Engineer: The target is rhodanese from Alphaproteobacteria: MSQIIIKGIEELINEAKEISKIITFEDAKKNLNNEDFVYIDIRDYREIVREGKIPGAYSCPRGMLEFWIDPKSPYHKNIFNQNKTYIFYCASAWRSVLAVKTATEMGLKPVFHIEGGFNYWVKKGGKVEIVSNKKKV

The starting nanobody is: QWQLVESGGGLVQAGGSLRLSCTASGFAFSIYSMGWYRQTAGNEREWVAFILSNGRPSYADSVKGRFTISRDNAKNTVYLQMNSLKPEDTAVYYCAAEGDFPDSTSWGQGTPVTVSS

The two are predicted to dock like this:
Amino acid sequence: MSQIIIKGIEELINEAKEISKIITFEDAKKNLNNEDFVYIDIRDYREIVREGKIPGAYSCPRGMLEFWIDPKSPYHKNIFNQNKTYIFYCASAWRSVLAVKTATEMGLKPVFHIEGGFNYWVKKGGKVEIVSNKKKV
Amino acid sequence: QWQLVESGGGLVQAGGSLRLSCTASGFAFSIYSMGWYRQTAGNEREWVAFILSNGRPSYADSVKGRFTISRDNAKNTVYLQMNSLKPEDTAVYYCAAEGDFPDSTSWGQGTPVTVSS
């Protein structure tokens, strides 16, 4: 017998879109050098090494997000406890729309995710920072 | 089991028009960003046009003003209207569904387009 899934990813994404705020590529690009904006890359680190990232983006794997946001968590990261605007992104905005829903419900604000994600960023000629996988040894 | 099936390719004289269609089956079309790519022999696939799940389009510089991408979520179909065709537009055209994970792009079989001078 296979698993019976009663709520699929299309429904989860559509529900998340009702809560999650979006920022366009143009506005995300415009604010790239703005100190009040924090760009959060929630892709797997292997995607970042292979493809690069938005310049200066902070790597936060999706699986750690809630634990890094909450100051009562032993894994809290100070980047999430600042008076700034948090811009989340993944490759095609599926993971990020779900992440922004969670962050919004946790009270992190203001939060947005990038329309079309990193793939659209690259197609539109957005600047890319190359990341080296030099942490071995 | 999901599929992308392109249609509408063929032979056309320079300055002519074609409309390509790509119908998706077996999955949640409405949440996908969709694209058209093209490939000539011995070259990598070249991006042509892209349409976000919300309907916002983008185009390669070589086709701006001549090609229009659109989607009909009720029919699970994406379209490429190609006007003012040039011989350099000759290629096999591929429909793509871009997922959010590594190696998650799904491709159609391709539809050949030939533009004669």
């Amino acid at each position: 017998m296979s698993q019976i899934i009663i709520k699929g990813i299309e429904e989860l994404i559509n529900e998340a879109k009702e809560i999650s705020k979006i920022i366009t590529f143009e506005d995300a690009k415009k604010n790239l050098n703005n100190e009040d904006f924090v760009y959060i890359d929630i892709r797997d680190y292997r995607e970042i090494v292979r493809e690069g990232k938005i310049p200066g983006a902070y790597s936060c794997p999706r699986g750690m997000l809630e634990f890094w946001i909450d100051p009562k968590s032993p894994y809290h990261k100070n980047i999430f406890n600042q008076n700034k605007t948090y811009i989340f992104y993944c490759a095609s905005a599926w993971r990020s729309v779900l992440a922004v829903k969670t962050a919004t419900e946790m009270g992190l604000k203001p939060v947005f995710h990038i329309e079309g994600g990193f793939n659209y960023w690259v197609k539109k000629g957005g600047k890319v920072e190359i990341v080296s996988n030099k942490k071995k040894v | 089991q999901w599929q992308l099936v392109e249609s509408g390719g063929g032979l056309v004289q320079a300055g002519g028009s074609l409309r390509l269609s790509c119908t998706a089956s077996g999955f949640a079309f409405s949440i996908y960003s969709m694209g058209w790519y093209r490939q000539t022999a011995g070259n990598e696939r070249e991006w042509v046009a892209f349409i976000l799940s919300n309907g916002r389009p983008s185009y390669a510089d070589s086709v701006k003003g001549r090609f229009t991408i659109s989607r009909d979520n009720a029919k699970n179909t994406v379209y490429l209207q190609m006007n003012s065709l040039k011989p350099e537009d000759t290629a096999v055209y591929y429909c793509a569904a871009e997922g959010d994970f590594p190696d998650s792009t799904s491709w159609g079989q391709g539809t050949p387009v030939t533009v004669s001078s």

Analyst: All structures and binding effects here are computed estimates that experiments would have to confirm.

Engineer: Numbering sequentially along each chain, what does changing the binder's Phe50 to Leu and Gly99 to Ser do to binding?

Analyst: Nothing notable; predicted binding holds steady, and the starting design remains the running best. In CDR2, Phe50 lies against target Tyr120 and Lys123, while the smaller Leu reaches only Lys123. In CDR3, Gly99 makes a backbone hydrogen bond to target Ser92, whereas Ser only grazes Ser92, Trp94 and Asn119. These lost contacts appear dispensable here.

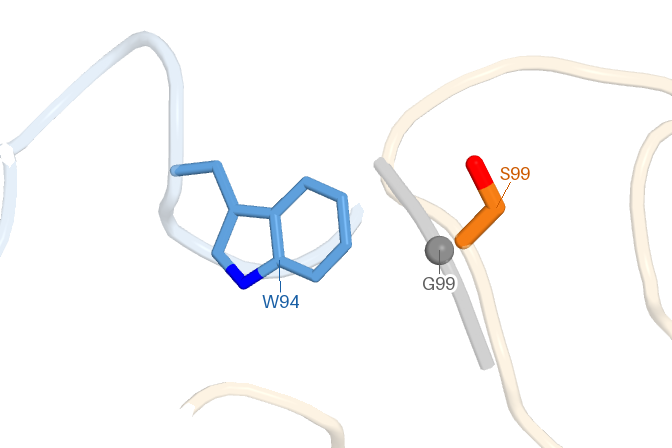
Gly99 to Ser beside target Trp94, with the old side chain in gray, the new one in orange and the target in blue. Each close-up shows one of several predicted models, with close polar atoms joined by dashes; the text follows the consensus of the predictions, so the two can differ.

Engineer: Can you tell me whether Tyr32 to Phe with Ser33 to Asp damages the interface?

Analyst: No, the pair is predicted to benefit binding, and both CDR1 substitutions join the running best. Phe32 rests on target Trp94 as Tyr did. Ser33 had no stable contact, while Asp brushes target Ser92 and Gly116. Binder Tyr37 and Glu98 lose a hydrogen bond and a salt bridge to target Lys123, so the contacts don't readily explain the gain.

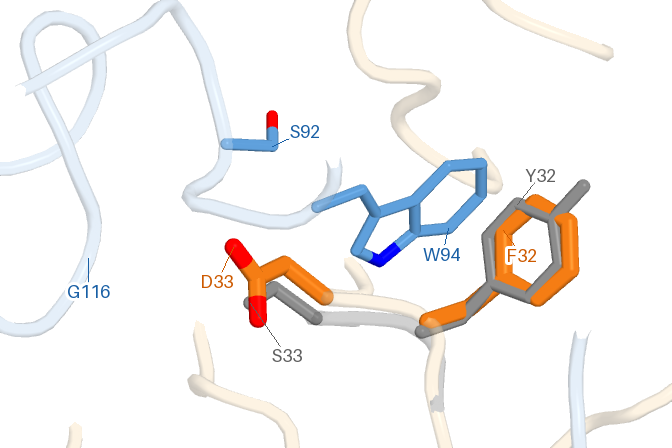
Tyr32 to Phe and Ser33 to Asp, with target Ser92, Trp94 and Gly116.

Engineer: Is Leu52 to Ile with Phe101 to Trp enhancing, neutral or detrimental for affinity?

Analyst: Detrimental, by prediction, so neither is kept. In CDR2, Ile52 meets the same target residues as Leu: Glu115, Gly116 and Tyr120. In CDR3, Trp101 retains Phe's contact with target Arg95 and adds Asp44. Ile's branching near the backbone or Trp's bulk may fit less well, but the contacts show no clear cause.

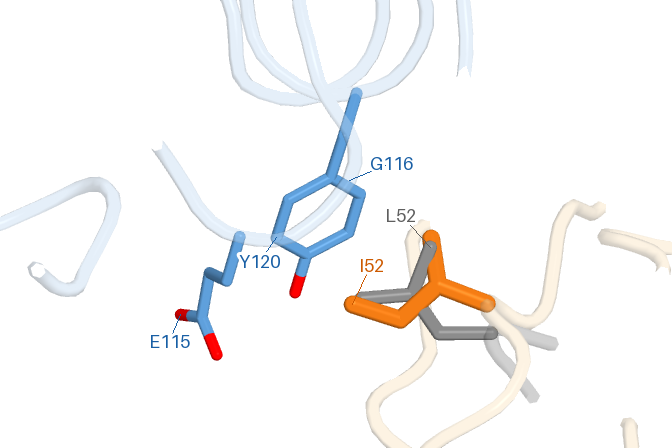
Leu52 to Ile, with target Glu115, Gly116 and Tyr120.

Engineer: Would Phe32 to Tyr with Pro102 to Ser be a step backward?

Analyst: Yes, modelled binding worsens, and the running best stands. Either ring at position 32 sits against target Trp94. In CDR3, Pro102 leans on target Glu47, while Ser hydrogen bonds to Arg50 instead. Losing proline's rigidity could loosen the loop, though the restored Tyr hydroxyl could also be responsible.

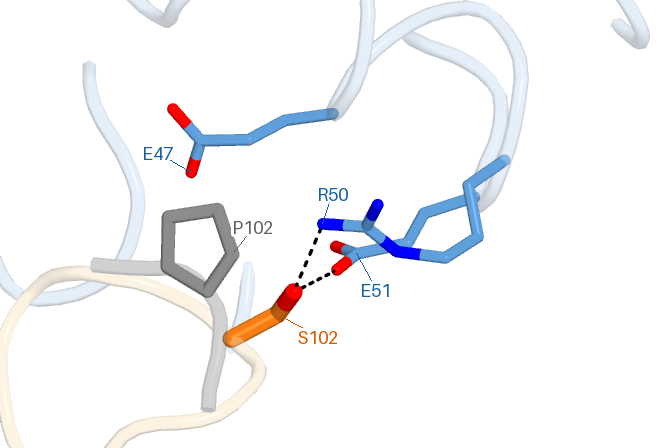
Pro102 to Ser, with target Glu47, Arg50 and Glu51.

Engineer: Describe the change in predicted affinity from Ala28 to Ser with Pro57 to Thr.

Analyst: Predicted affinity rises, and both carry forward. In CDR1, Ser28 touches target Glu10 more lightly than Ala did. In CDR2, Pro57 hardly reached target Tyr120, but Thr forms a backbone hydrogen bond to it, and neighboring binder Ser58 settles against target Lys123. Replacing proline frees a backbone NH and relaxes the chain, which may help, although neither substitution is tested alone.

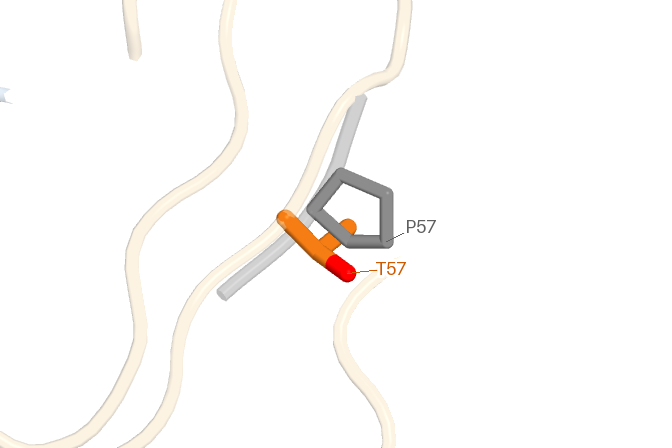
Pro57 to Thr, with no target residue near enough to be drawn.

Engineer: What does Arg56 to Trp with Glu98 to Ser do to binding?

Analyst: It greatly weakens predicted binding, so both are dropped. Arg56 in CDR2 forms salt bridges with target Glu26 and Glu115; uncharged Trp gives these up and lies against Thr24 and Tyr120. Position 98 in CDR3 only skims target Ser92 and Trp94 either way, making the lost charge pairing the likelier cause.

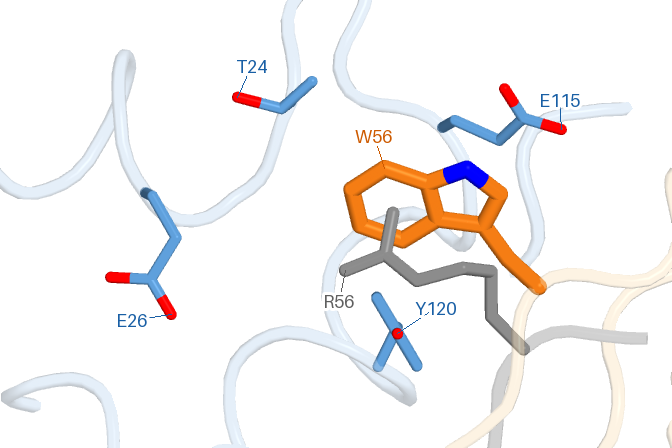
Arg56 to Trp, with target Thr24, Glu26, Glu115 and Tyr120.

Engineer: Does Leu52 to Phe with Arg56 to Lys damage the interface?

Analyst: Yes, binding is expected to suffer badly, and neither is adopted. Phe52 keeps Leu's target partners. Lys56 pairs with target Glu115 but not Glu26, and binder Asn54 and Thr57 lose their hydrogen bonds to the target. Arginine's broad guanidinium group may span the two acids better than lysine's amine, or the larger Phe may displace its neighbors.

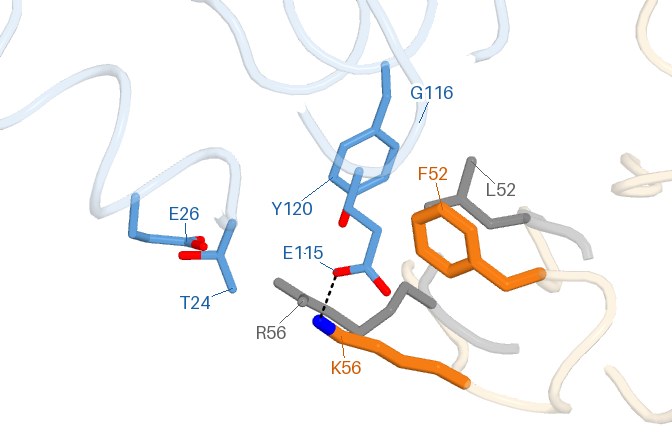
Leu52 to Phe and Arg56 to Lys, with target Glu26, Glu115, Gly116 and Tyr120.

Engineer: Classify Asp100 to Gln with Phe101 to Glu: enhancing, neutral or detrimental?

Analyst: Strongly detrimental in the prediction, so the running best is unchanged. Asp100 in CDR3 nestles where a target loop enters a helix, hydrogen bonding to the backbone of Ala91, Ser92, Trp94 and Arg95 and forming a salt bridge with Arg95. Phe101 lies against target Trp94 and Arg95. The variant cannot be placed reliably, so its contacts are unknown. Plausibly, the longer, neutral Gln cannot replace a carboxylate held by backbone amides, and Glu lacks Phe's flat packing surface.

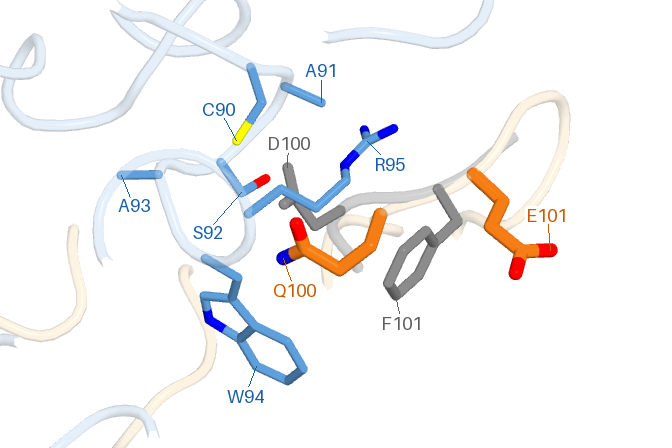
Asp100 to Gln and Phe101 to Glu, with target Cys90 through Arg95.

Engineer: Would Ile31 to Val with Leu52 to Asn set this binder back?

Analyst: Yes, computed binding worsens sharply, and both are discarded. Ile31 in CDR1 contacts target Glu10 and Trp94, with a backbone hydrogen bond to the latter, while Leu52 covers target Glu115, Gly116 and Tyr120. This variant's binding geometry is also too uncertain to read. Both substitutions remove nonpolar surface, which may be the cost.

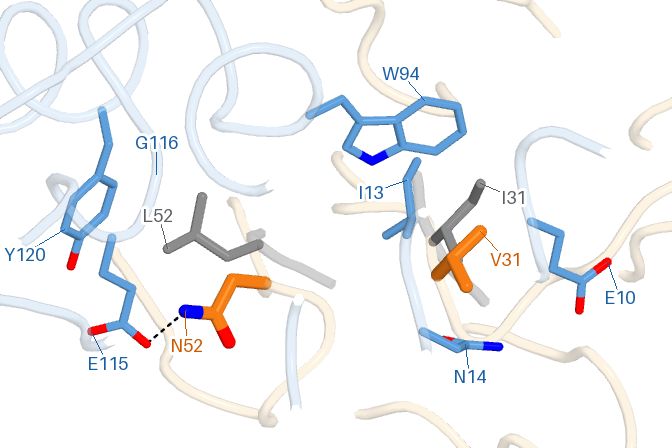
Ile31 to Val and Leu52 to Asn, with target residues including Glu10, Trp94, Glu115 and Tyr120.

Engineer: How does predicted affinity change with Ser30 to Arg?

Analyst: Predicted affinity holds steady, and Ser stays. This CDR1 serine hydrogen bonds to target Glu10, whereas Arg merely brushes it, and binder Ser28 gains contact with that glutamate. A positive charge near an acid does not guarantee a salt bridge.

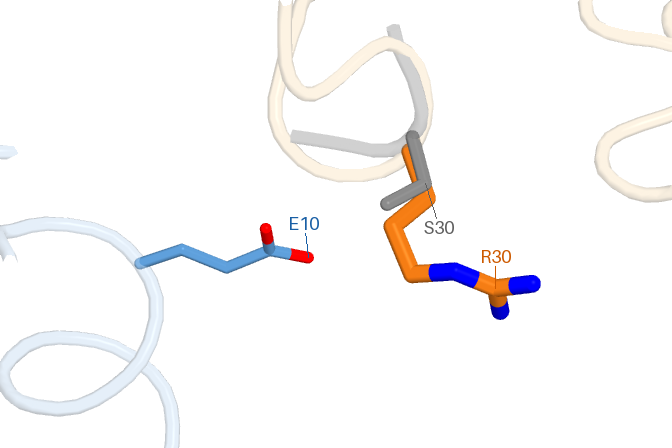
Ser30 to Arg, with target Glu10.

Engineer: What does Asp100 to Tyr with Pro102 to Gln do to binding?

Analyst: It weakens modelled binding severely, so neither carries forward. Of Asp100's network, Tyr retains only the hydrogen bond from its own backbone to target Arg95. Gln102 trades proline's contact with target Glu47 for Glu51 and Asn119, hydrogen bonding to the latter. Both variants lacking Asp100 fare very poorly, suggesting a need for its small, charged side chain, though each includes a second substitution.

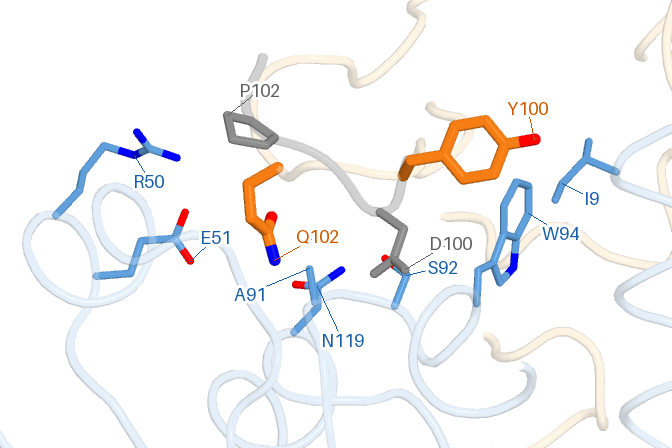
Asp100 to Tyr and Pro102 to Gln, with target residues including Glu51, Ser92, Trp94 and Asn119.

Engineer: Can you tell me whether Ser58 to Ala harms the interface?

Analyst: No, it is predicted to benefit binding, and Ala58 enters the running best. This CDR2 position gives up a hydrogen bond to the backbone of target Lys123 but still rests against Lys123 and Lys124. Binder Ser28 also gains contact with target Glu10. A methyl group may suit the lysines' hydrocarbon stems better than a hydroxyl, which must shed water to bind.

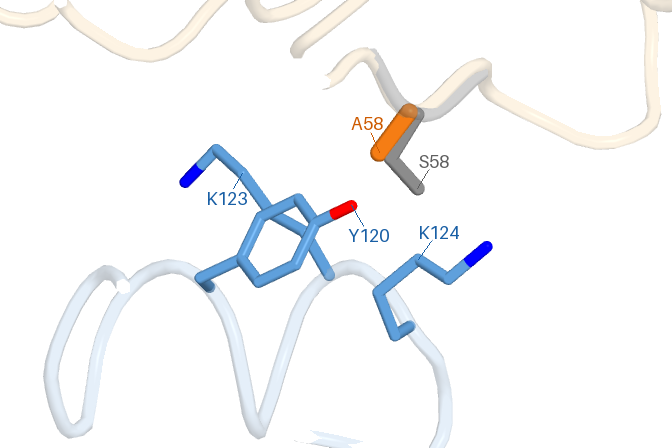
Ser58 to Ala, with target Tyr120, Lys123 and Lys124.

Engineer: Is Ser28 to Tyr enhancing, neutral or detrimental?

Analyst: Neutral for predicted affinity, so Ser28 remains. Ser touches and hydrogen bonds to target Glu10; Tyr loses that bond but spreads across Ile9 and Glu10. The added packing may roughly repay the loss.

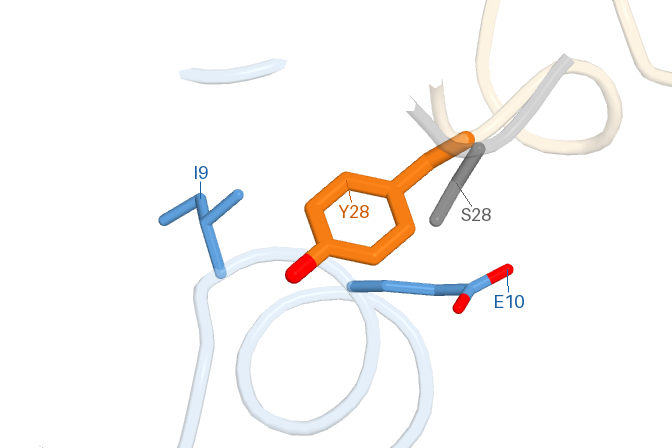
Ser28 to Tyr, with target Ile9 and Glu10.

Engineer: Would Gly99 to Asn be a step backward?

Analyst: Yes, a large one for predicted binding, so Gly stays. Its backbone hydrogen bond to target Ser92 disappears, and Asn presses against Trp94. The earlier Ser99 variant also lacks that bond yet holds steady, so Asn's greater bulk beside binder Asp100 seems a better explanation.

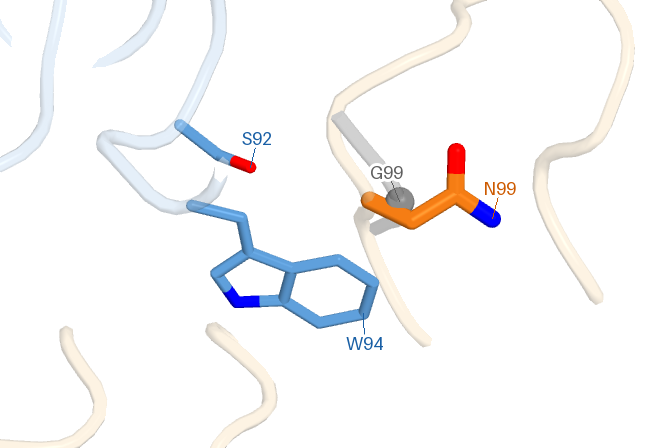
Gly99 to Asn, with target Ser92 and Trp94.

Engineer: Describe the change in predicted affinity from Phe32 to Tyr with Gly99 to Thr.

Analyst: Predicted affinity falls, and neither is kept. Tyr32 still meets target Trp94, and Thr99 preserves the backbone bond to target Ser92, but binder Ser30 loses its hydrogen bond to target Glu10. Thr may crowd the loop, although both variants restoring Tyr32 do worse, so either substitution could be responsible.

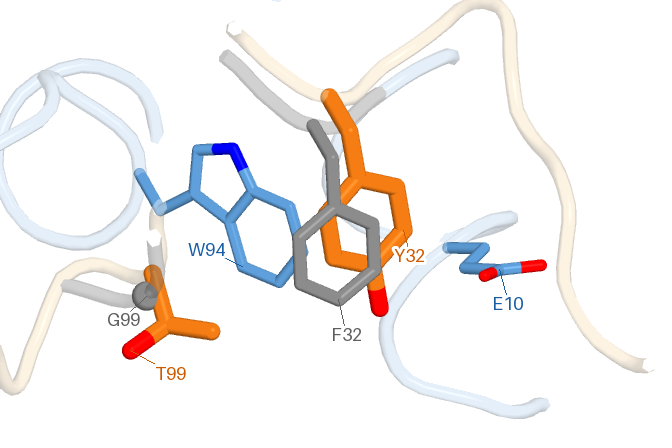
Gly99 to Thr and Phe32 to Tyr, with target Glu10 and Trp94.

Engineer: Which design is best overall?

Analyst: The one combining Ala28 to Ser, Tyr32 to Phe, Ser33 to Asp, Pro57 to Thr and Ser58 to Ala. Its predicted binding is far better than the starting design's, and its interface is confidently modelled.

Its sequence is: QWQLVESGGGLVQAGGSLRLSCTASGFSFSIFDMGWYRQTAGNEREWVAFILSNGRTAYADSVKGRFTISRDNAKNTVYLQMNSLKPEDTAVYYCAAEGDFPDSTSWGQGTPVTVSS

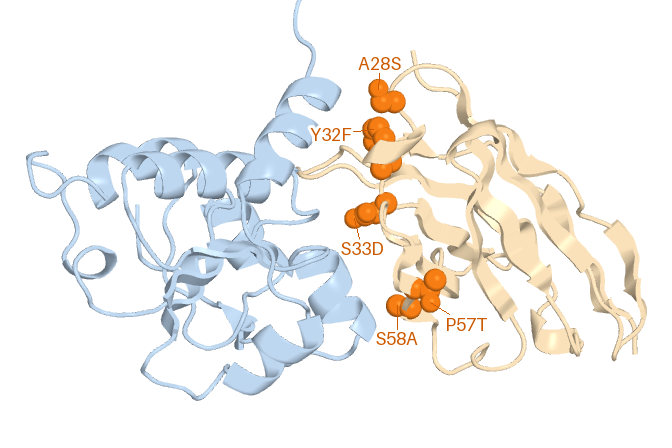
The final complex, with the target in pale blue, the binder in pale orange and side chains that differ from the start as orange spheres.

Engineer: What does this target want from a binder?

Analyst: The predictions favor two charged anchors: Asp100 against the target's Cys90 to Arg95 segment, and Arg56 between target Glu26 and Glu115. Around them, they favor nonpolar side chains, with Ile31 and Phe32 on target Trp94, Leu52 on Tyr120, Phe101 on Arg95 and Pro102 on Glu47. These preferences are inferred from paired substitutions, as is the value of Thr57's backbone bond to target Tyr120.

Single substitutions point to small residues at two binder positions: Ala over Ser at 58, and Gly over Asn at 99. Positions 28 and 30, near target Glu10, accept larger side chains without predicted gain. The predictions argue against adding bulk at 99, reshaping Leu52, or replacing either charged anchor, even with a similar residue.